The target was the iron(III) transport system ATP-binding protein of Streptosporangium subroseum.

Target sequence: MRSNSSATRYRTTAIFGDAVLLPAVITGHTARCALGALTVRGEPAQGPAQVLIRPEQIEILDDGTGVPAVVGTVTYFGHDATVDLTIQPHGPDITARVGGTRTPCPGTPVHLAVNGLVTAFAERET

Starting minibinder sequence: SRARERREMQIVVDYAERRLRRLIEGFERGDDPRELIKQTRGLLAFLAWTIRENRAKGFRGELREAKRLYREAVRLLERAERRAQ

Co-folded model of the target and the binder:
């Protein structure tokens, strides 16, 4: 055991990084969700959907553009970190993955954008 | 086009209303308040983004409806939080 149990637990969980599923509505190739208007890959079904967003697709911005959020816990593993975020004003909570050389301070306000294409899954019953 | 944008906003608002109705029904039926809190917070973020994105577009009826839904969702969140305590 190089690190104690906490480092081992973080390394295992953080390395596999969990995707975020958000409810959305699709018109054309655009999914509108709590993280904004996102471009969907492929030919998505129209109407209600869930969109899959990977933690590395979430960019943390300090220029006031994007979706407001507050930084929660920052967890380091090697050269990367995961950043827990609460979308303002009421949530939800999501996780971004960033390089470990530049991480935001817990408790600070930031703004979020999503890079790249997302995957959509049609919702049953709409 | 402006007509398309208005239609897209109406689709978004109609979707949010259906989500809110299902959450209210779930609350009344006694669904798990922790799951209701999570889903209602998600809906609030969705509505907040919708309101912000459309504030200057001039679709006043749709915007008013979105704001009404937001306030109703806040009340639901408060009720669910109290039940979870």
């Amino acid at each position: 055991m190089r690190s104690n149990s906490s480092a081992t637990r973080y390394r295992t969980t953080a390395i596999f990084g969990d995707a975020v599923l958000l409810p959305a509505v699709i018109t054309g190739h655009t999914a509108r969700c709590a993280l904004g208007a996102l471009t969907v890959r492929g030919e998505p079904a129209q109407g209600p959907a869930q969109v899959l967003i990977r933690p590395e697709q979430i960019e943390i911005l300090d220029d006031g553009t994007g979706v407001p959020a507050v930084v929660g816990t920052v967890t380091y593993f090697g050269h990367d970190a995961t950043v827990d975020l609460t979308i303002q004003p009421h949530g939800p909570d999501i996780t971004a993955r960033v390089g470990g050389t530049r991480t935001p301070c817990p408790g600070t306000p930031v703004h979020l954008a999503v890079n790249g294409l997302v995957t959509a899954f049609a919702e049953r019953e709409t | 086009s402006r007509a398309r944008e208005r239609r897209e906003m109406q689709i978004v608002v109609d979707y949010a209303e259906r989500r809110l109705r299902r959450l209210i029904e779930g609350f009344e039926r006694g669904d798990d308040p922790r799951e209701l809190i999570k889903q209602t917070r998600g809906l609030l973020a969705f509505l907040a983004w919708t309101i912000r994105e459309n504030r200057a577009k001039g679709f006043r009826g749709e915007l008013r409806e979105a704001k009404r839904l937001y306030r109703e969702a806040v009340r639901l969140l408060e009720r669910a939080e109290r039940r979870a305590q």

All structures and binding effects described here came from computation rather than measurement.

The first step, R41->K/L77->G, was predicted to diminish binding sharply. On the binder's second helix, R41 had rested against target H90 and hydrogen-bonded to its backbone, while L77 on the third helix had grazed the same histidine. The variant had no reliable docked position. Lysine offers fewer hydrogen bonds than arginine, and glycine can loosen a helix, so either mutation could have been responsible.

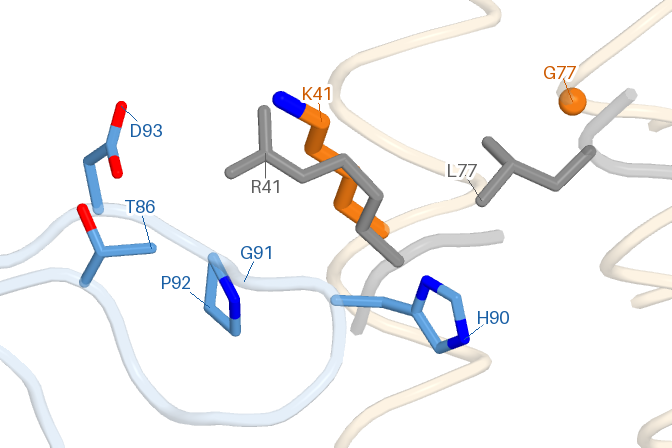
R41->K/L77->G near target H90, G91 and P92, with old side chains in gray, new ones in orange and target residues in blue. Throughout, dashed lines are the polar contacts of just the one model drawn; the text counts only contacts that most of the models share.

The mutation F46->Y was also predicted to diminish binding greatly. Binder F46, on the second helix, had lain against target R32 and C33, and with tyrosine there the binder could not be placed with confidence. The only addition was a hydroxyl, which suggested that the site had little room, or no suitable partner, for a polar tip on the ring.

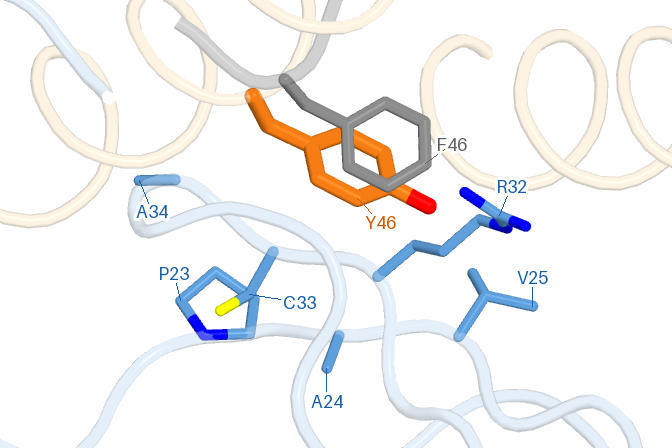
F46->Y beside target P23, A24, V25, R32, C33 and A34.

Next came R34->E, which was predicted to boost binding. Neither arginine nor glutamate at this position on the binder's second helix made a lasting contact with the target, so contacts did not explain the gain. Reversing the charge may have relieved repulsion within an arginine-rich binder. E34 became part of the parent sequence, the best design so far and the basis for the next mutation.

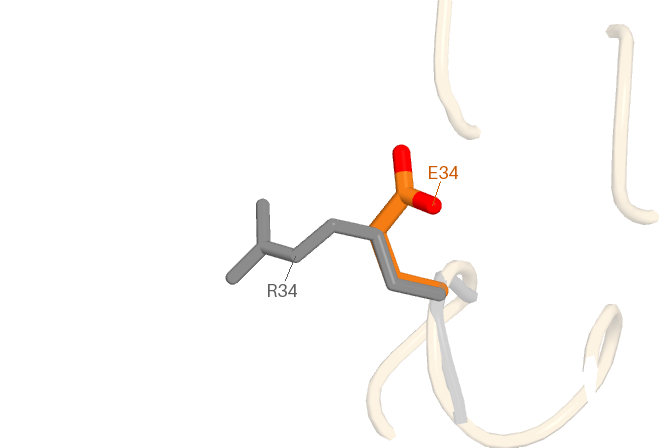
R34->E, with no target residue close enough to be drawn.

With Y15->W/R18->H, on the first helix, predicted binding diminished steeply. Binder Y15 had covered target A24, V25 and P48 and formed a hydrogen bond to the A24 backbone, whereas R18 had no consistent partner. No dependable complex emerged. Tryptophan is bulkier than tyrosine and lacks its hydroxyl, making it the likelier cause, although the two mutations were not separated.

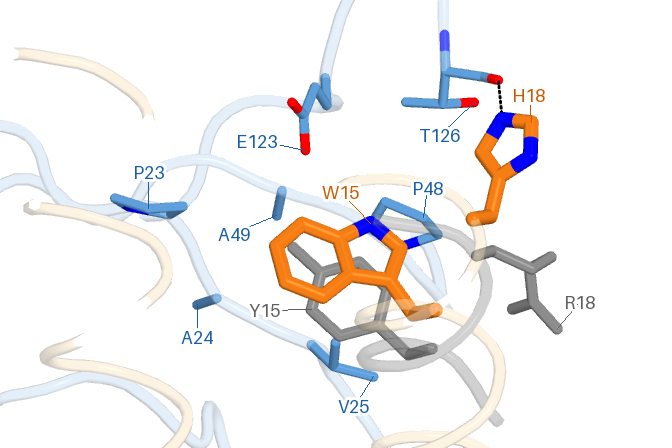
Y15->W/R18->H near target P23, A24, V25, P48, A49 and E123.

The pair F46->W/W49->Q was predicted to diminish binding severely. These binder residues, a helical turn apart, had both leaned on target R32, with F46 also meeting C33 and W49 reaching G36 and A37. The variant's placement was uncertain. A larger ring at 46 may have crowded the surface, and glutamine at 49 may have been a poor substitute for a broad aromatic face.

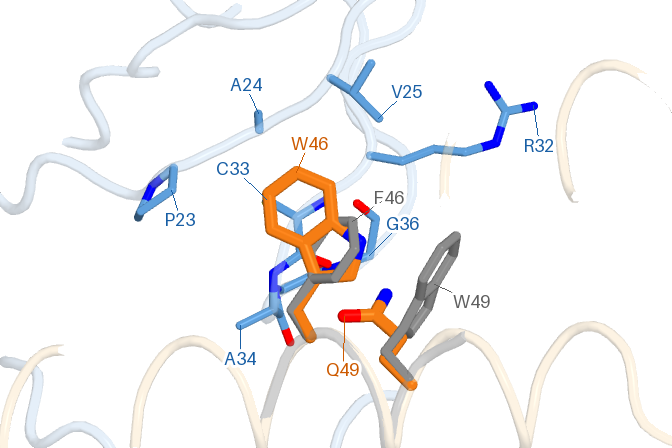
F46->W/W49->Q laid onto the earlier design's pose, near target V25, R32, C33 and G36.

For E8->M/F46->Y, the prediction was again greatly diminished binding. E8, on the binder's first helix, had touched target T27 and formed a salt bridge with R32, which methionine cannot do. The binder now docked differently: M8 lay against target V70, V71, G72 and G107, while Y46 met target C105 and hydrogen-bonded to the backbone of P106. Since Y46 had been damaging alone, this step said little about M8.

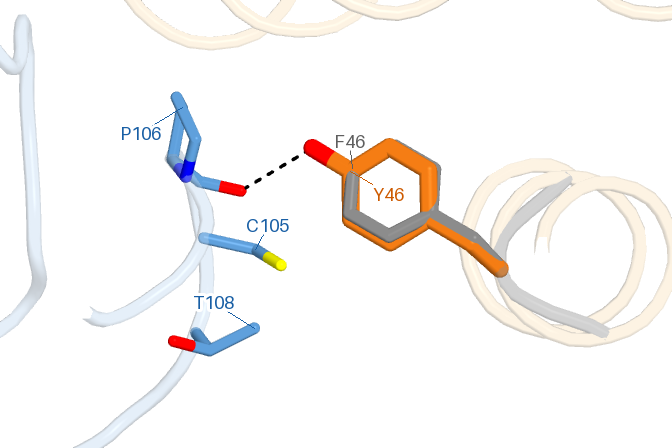
F46->Y near target C105, P106 and T108, with the old binder laid onto the new pose.

Combining E8->M/Y70->N was predicted to diminish binding by a wide margin. Besides removing the salt bridge to target R32, it replaced the third-helix tyrosine that had hydrogen-bonded to target H90. Asparagine can form hydrogen bonds but has a much shorter reach. The binder found no convincing position, perhaps because two separate polar anchors had been disturbed at once.

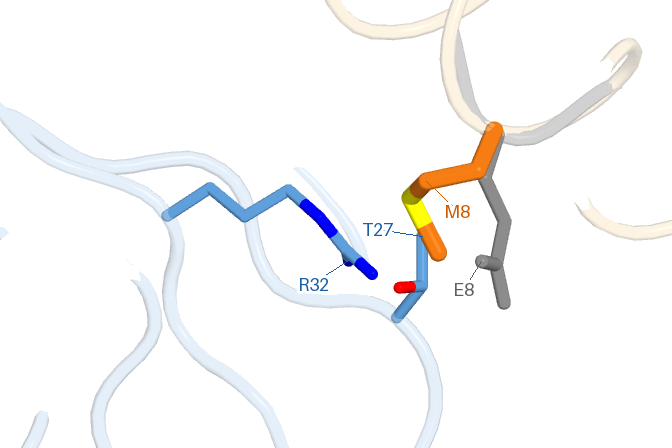
E8->M laid onto the earlier design's pose, beside target T27 and R32.

The following step, R19->M/R75->E, was predicted to boost binding. On the binder's first helix, M19 lay against target P23 as R19 had, and an uncharged, flexible side chain plausibly suited the nonpolar proline ring better. Position 75, on the third helix, had no stable target contact before or after. Binder Y15 exchanged its contacts with target A24 for packing against P23 and hydrogen bonds to E123 and the A49 backbone, while binder I11 lost touch with target T27. Neither mutation could be credited alone, and both entered the parent sequence.

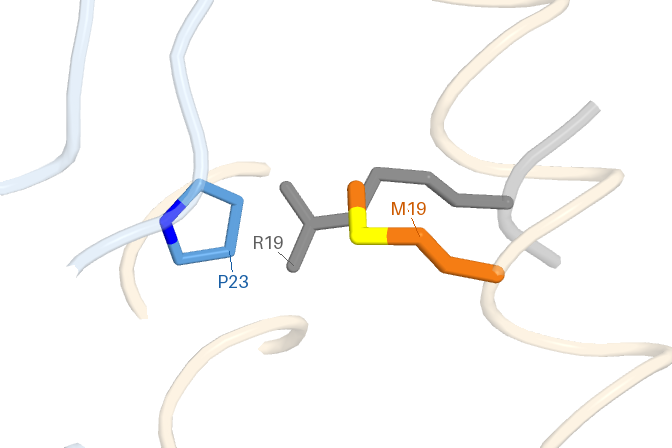
R19->M beside target P23.

The single mutation F46->L was predicted to diminish binding heavily. In the updated parent sequence, binder F46 lay against target P23, A24 and C33, whereas leucine met R32 and C33. Binder A45 and L77 gained contacts with target A34 and H90, respectively, but binder Y15 lost its packing against P23 and E123 and its hydrogen bond to A49. Hydrophobicity alone was evidently insufficient, and the flat ring may have helped to seat the neighboring helix.

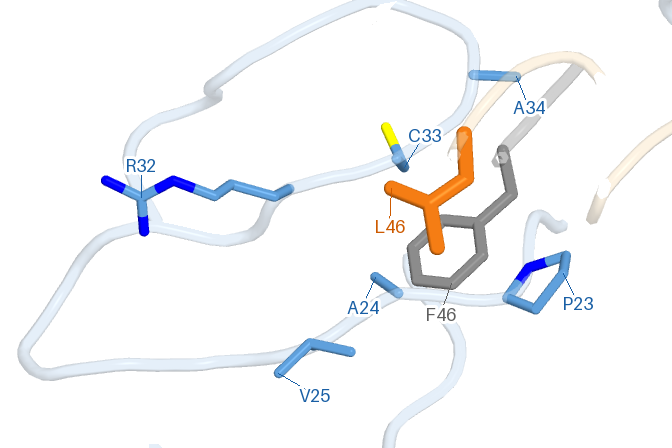
F46->L among target P23, A24, V25, R32, C33 and A34.

Shortening the side chain further with F46->V likewise greatly diminished predicted binding. Valine retained only target C33, and the binder shifted. Its Y15 and M19 picked up target G47 and P48, and its Q39 hydrogen-bonded to target Q50, but binder E8, V12 and Y15 came away from target T27, V25 and P23, respectively. Valine was probably too small to fill the space left by the ring.

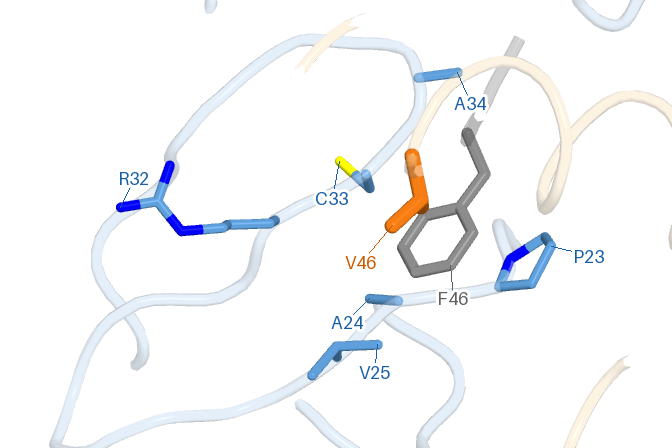
F46->V near target P23, A24, V25, R32, C33 and A34.

A large drop in binding was predicted for K38->E/A45->S, both on the binder's second helix. K38 had only brushed target P92, and A45 had lightly touched target A34, I87, G91 and P92. Slight as these contacts were, the variant had no trustworthy binding position. The charge reversal could have contributed, as could a hydroxyl placed against a largely nonpolar patch.

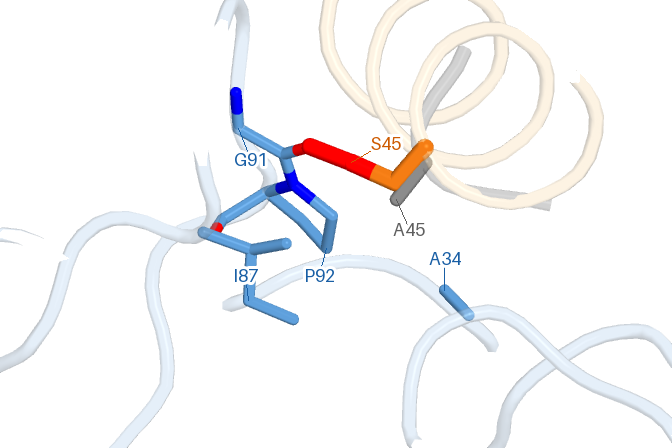
A45->S facing target A34, I87, G91 and P92.

Introducing two lysines, R41->K/L44->K, was predicted to diminish binding drastically. Binder R41 had stretched along target H90, G91 and P92 while bonding to the H90 backbone, and binder L44 had pressed against the histidine. No well-defined complex resulted. The loss of the flat guanidinium group and the replacement of leucine's nonpolar contact by a charged side chain were both plausible causes.

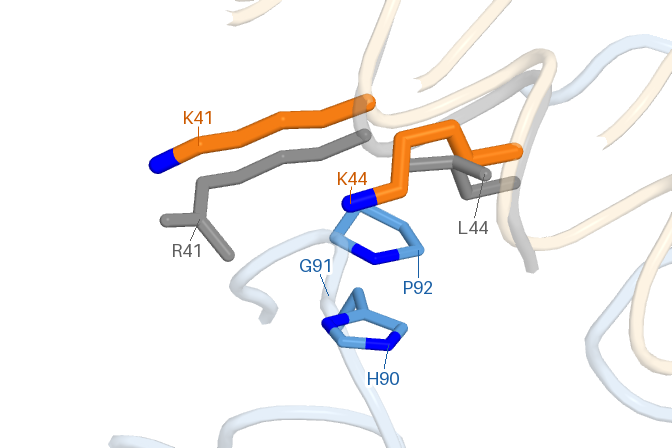
R41->K/L44->K beside target H90, G91 and P92.

Y15->L/K38->H, too, was expected to diminish binding greatly. In the parent sequence, binder Y15 touched target P23, V25, P48 and E123 and hydrogen-bonded to both E123 and the A49 backbone, while K38 merely skimmed target P92. The variant could not be docked reliably. Leucine has neither the ring nor the hydroxyl, so the result fitted a need for tyrosine, although H38 may have shared the blame.

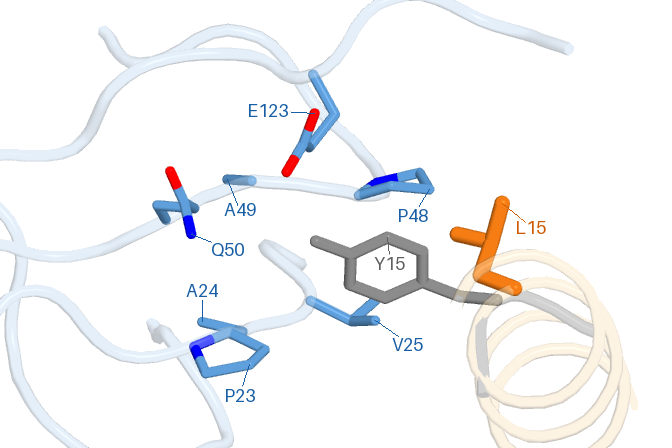
Y15->L laid onto the earlier design's pose, near target P23, V25, P48, A49 and E123.

Under R22->N/F46->V, computed binding was much diminished. R22, on the binder's first helix, had been in faint contact with target T126, and asparagine had no regular partner. V46 again kept only target C33, and the binder slid, bringing its Y15 to target G47 and its R18 and M19 to P48. Binder E8 left target T27, and Y15 lost P23 and its bond to A49. The resemblance to F46->V alone suggested that valine accounted for most of the effect.

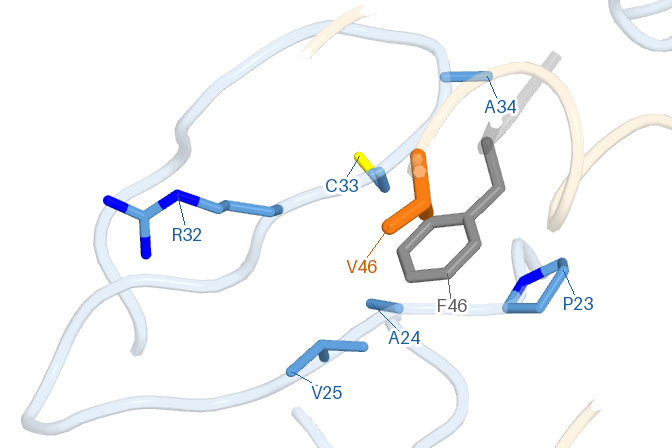
F46->V beside target P23, A24, V25, R32, C33 and A34.

The step R41->E/R52->M was predicted to diminish binding strongly and left the binder's position unresolved. Glutamate could not donate the hydrogen bond that binder R41 had made to the backbone of target H90, and it brought negative charge near target D93. R52, farther along the second helix, had only grazed target V67 and P68. Position 41 was therefore the more obvious suspect, though it was not isolated.

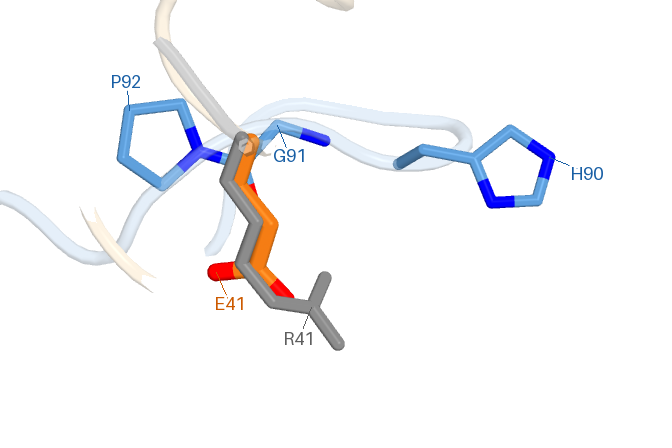
R41->E laid onto the earlier design's pose, beside target H90, G91 and P92.

On its own, A45->S was predicted to diminish binding profoundly. The binder's light contacts with target A34, I87, G91 and P92 gave way to a model with no credible placement. One added hydroxyl was thus enough, without the earlier K38->E mutation. The helix probably approached the target too closely here to accommodate a larger, polar side chain.

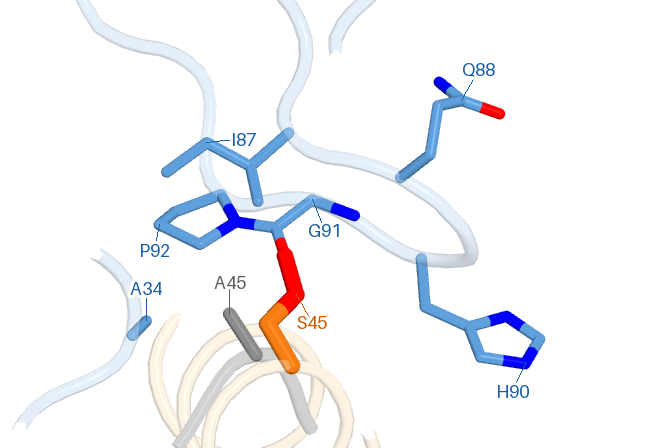
A45->S near target A34, I87, Q88, H90, G91 and P92.

For R41->M/F46->Y, a steep fall in binding was predicted, again without a settled complex. Methionine kept much of the length of binder R41 but could not replace its hydrogen bond to target H90. Tyrosine added a hydroxyl to the ring that had lain against target P23, A24 and C33. Because Y46 had already been harmful alone, the cost of M41 remained unknown.

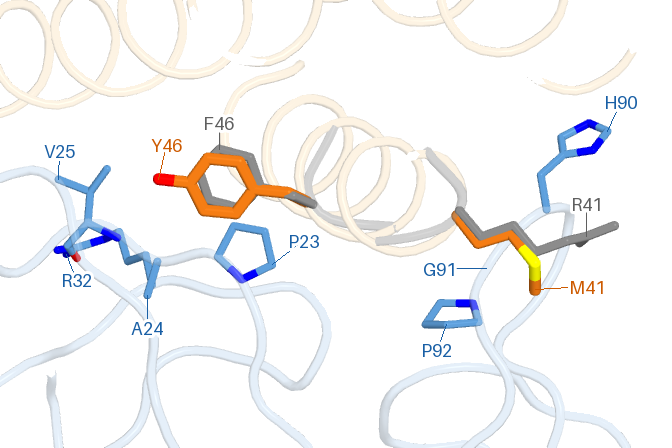
F46->Y/R41->M laid onto the earlier design's pose, near target P23, A24, R32, H90 and P92.

The pair T40->I/A45->G, on the binder's second helix, was predicted to boost binding. Position 40 had no persistent target contact as either residue, while G45 still lightly touched target A34, G91 and P92 but no longer I87. Binder R41 gained a salt bridge with target D93 while giving up its bond to the H90 backbone and its packing against G91. Binder F46 gained target V25 and R32, and Y15 lost its bond to target A49. Glycine may have let the helix settle closer, consistent with the penalty for serine, and isoleucine may have improved the binder's internal packing. Their contributions were not separated, and both were kept.

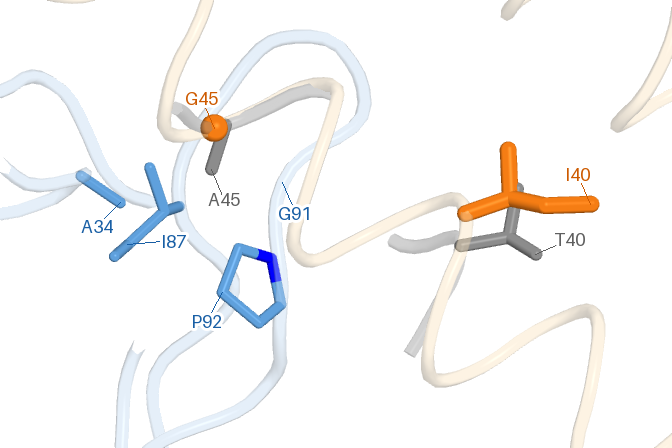
T40->I/A45->G near target A34, I87, G91 and P92.

This design, carrying R19->M/R34->E/T40->I/A45->G/R75->E, was the best overall. Its interface was modelled with confidence, and its predicted binding was greatly boosted over that of the starting design.

Final sequence: SRARERREMQIVVDYAERMLRRLIEGFERGDDPEELIKQIRGLLGFLAWTIRENRAKGFRGELREAKRLYREAVELLERAERRAQ

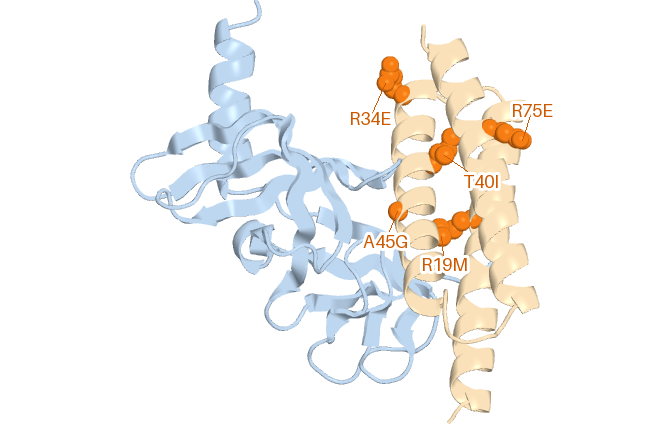
The whole final complex, with the target in pale blue, the binder in pale orange and side chains that differ from the start as orange spheres.

Taken together, the predictions favored a binder that laid aromatic residues across the target's strands. The clearest preference was for phenylalanine at binder position 46, against target A24, V25 and R32, since tyrosine, leucine and valine each greatly diminished predicted binding. Binder Y15 supplied a ring for target V25 and P48 and a hydroxyl for E123, and W49 covered target C33, G36, A37 and V67. Nonpolar V12 and M19 met target V25 and P23, while the acidic E8 and E53 formed salt bridges with target R32.

At the target's H90 loop, the favored design used binder R41 to reach the G91 backbone and D93, Y70 to hydrogen-bond to H90, and nonpolar L44, V74 and L77 to surround the histidine. Position 45 suited a very small side chain or none, and glutamates at 34 and 75, away from the contact surface, accompanied predicted gains. The predictions argued most directly against serine at 45 and against replacing F46. They also discouraged replacing E8, Y15, R41, L44, W49, Y70 or L77, though less conclusively, because those residues were only ever changed alongside another.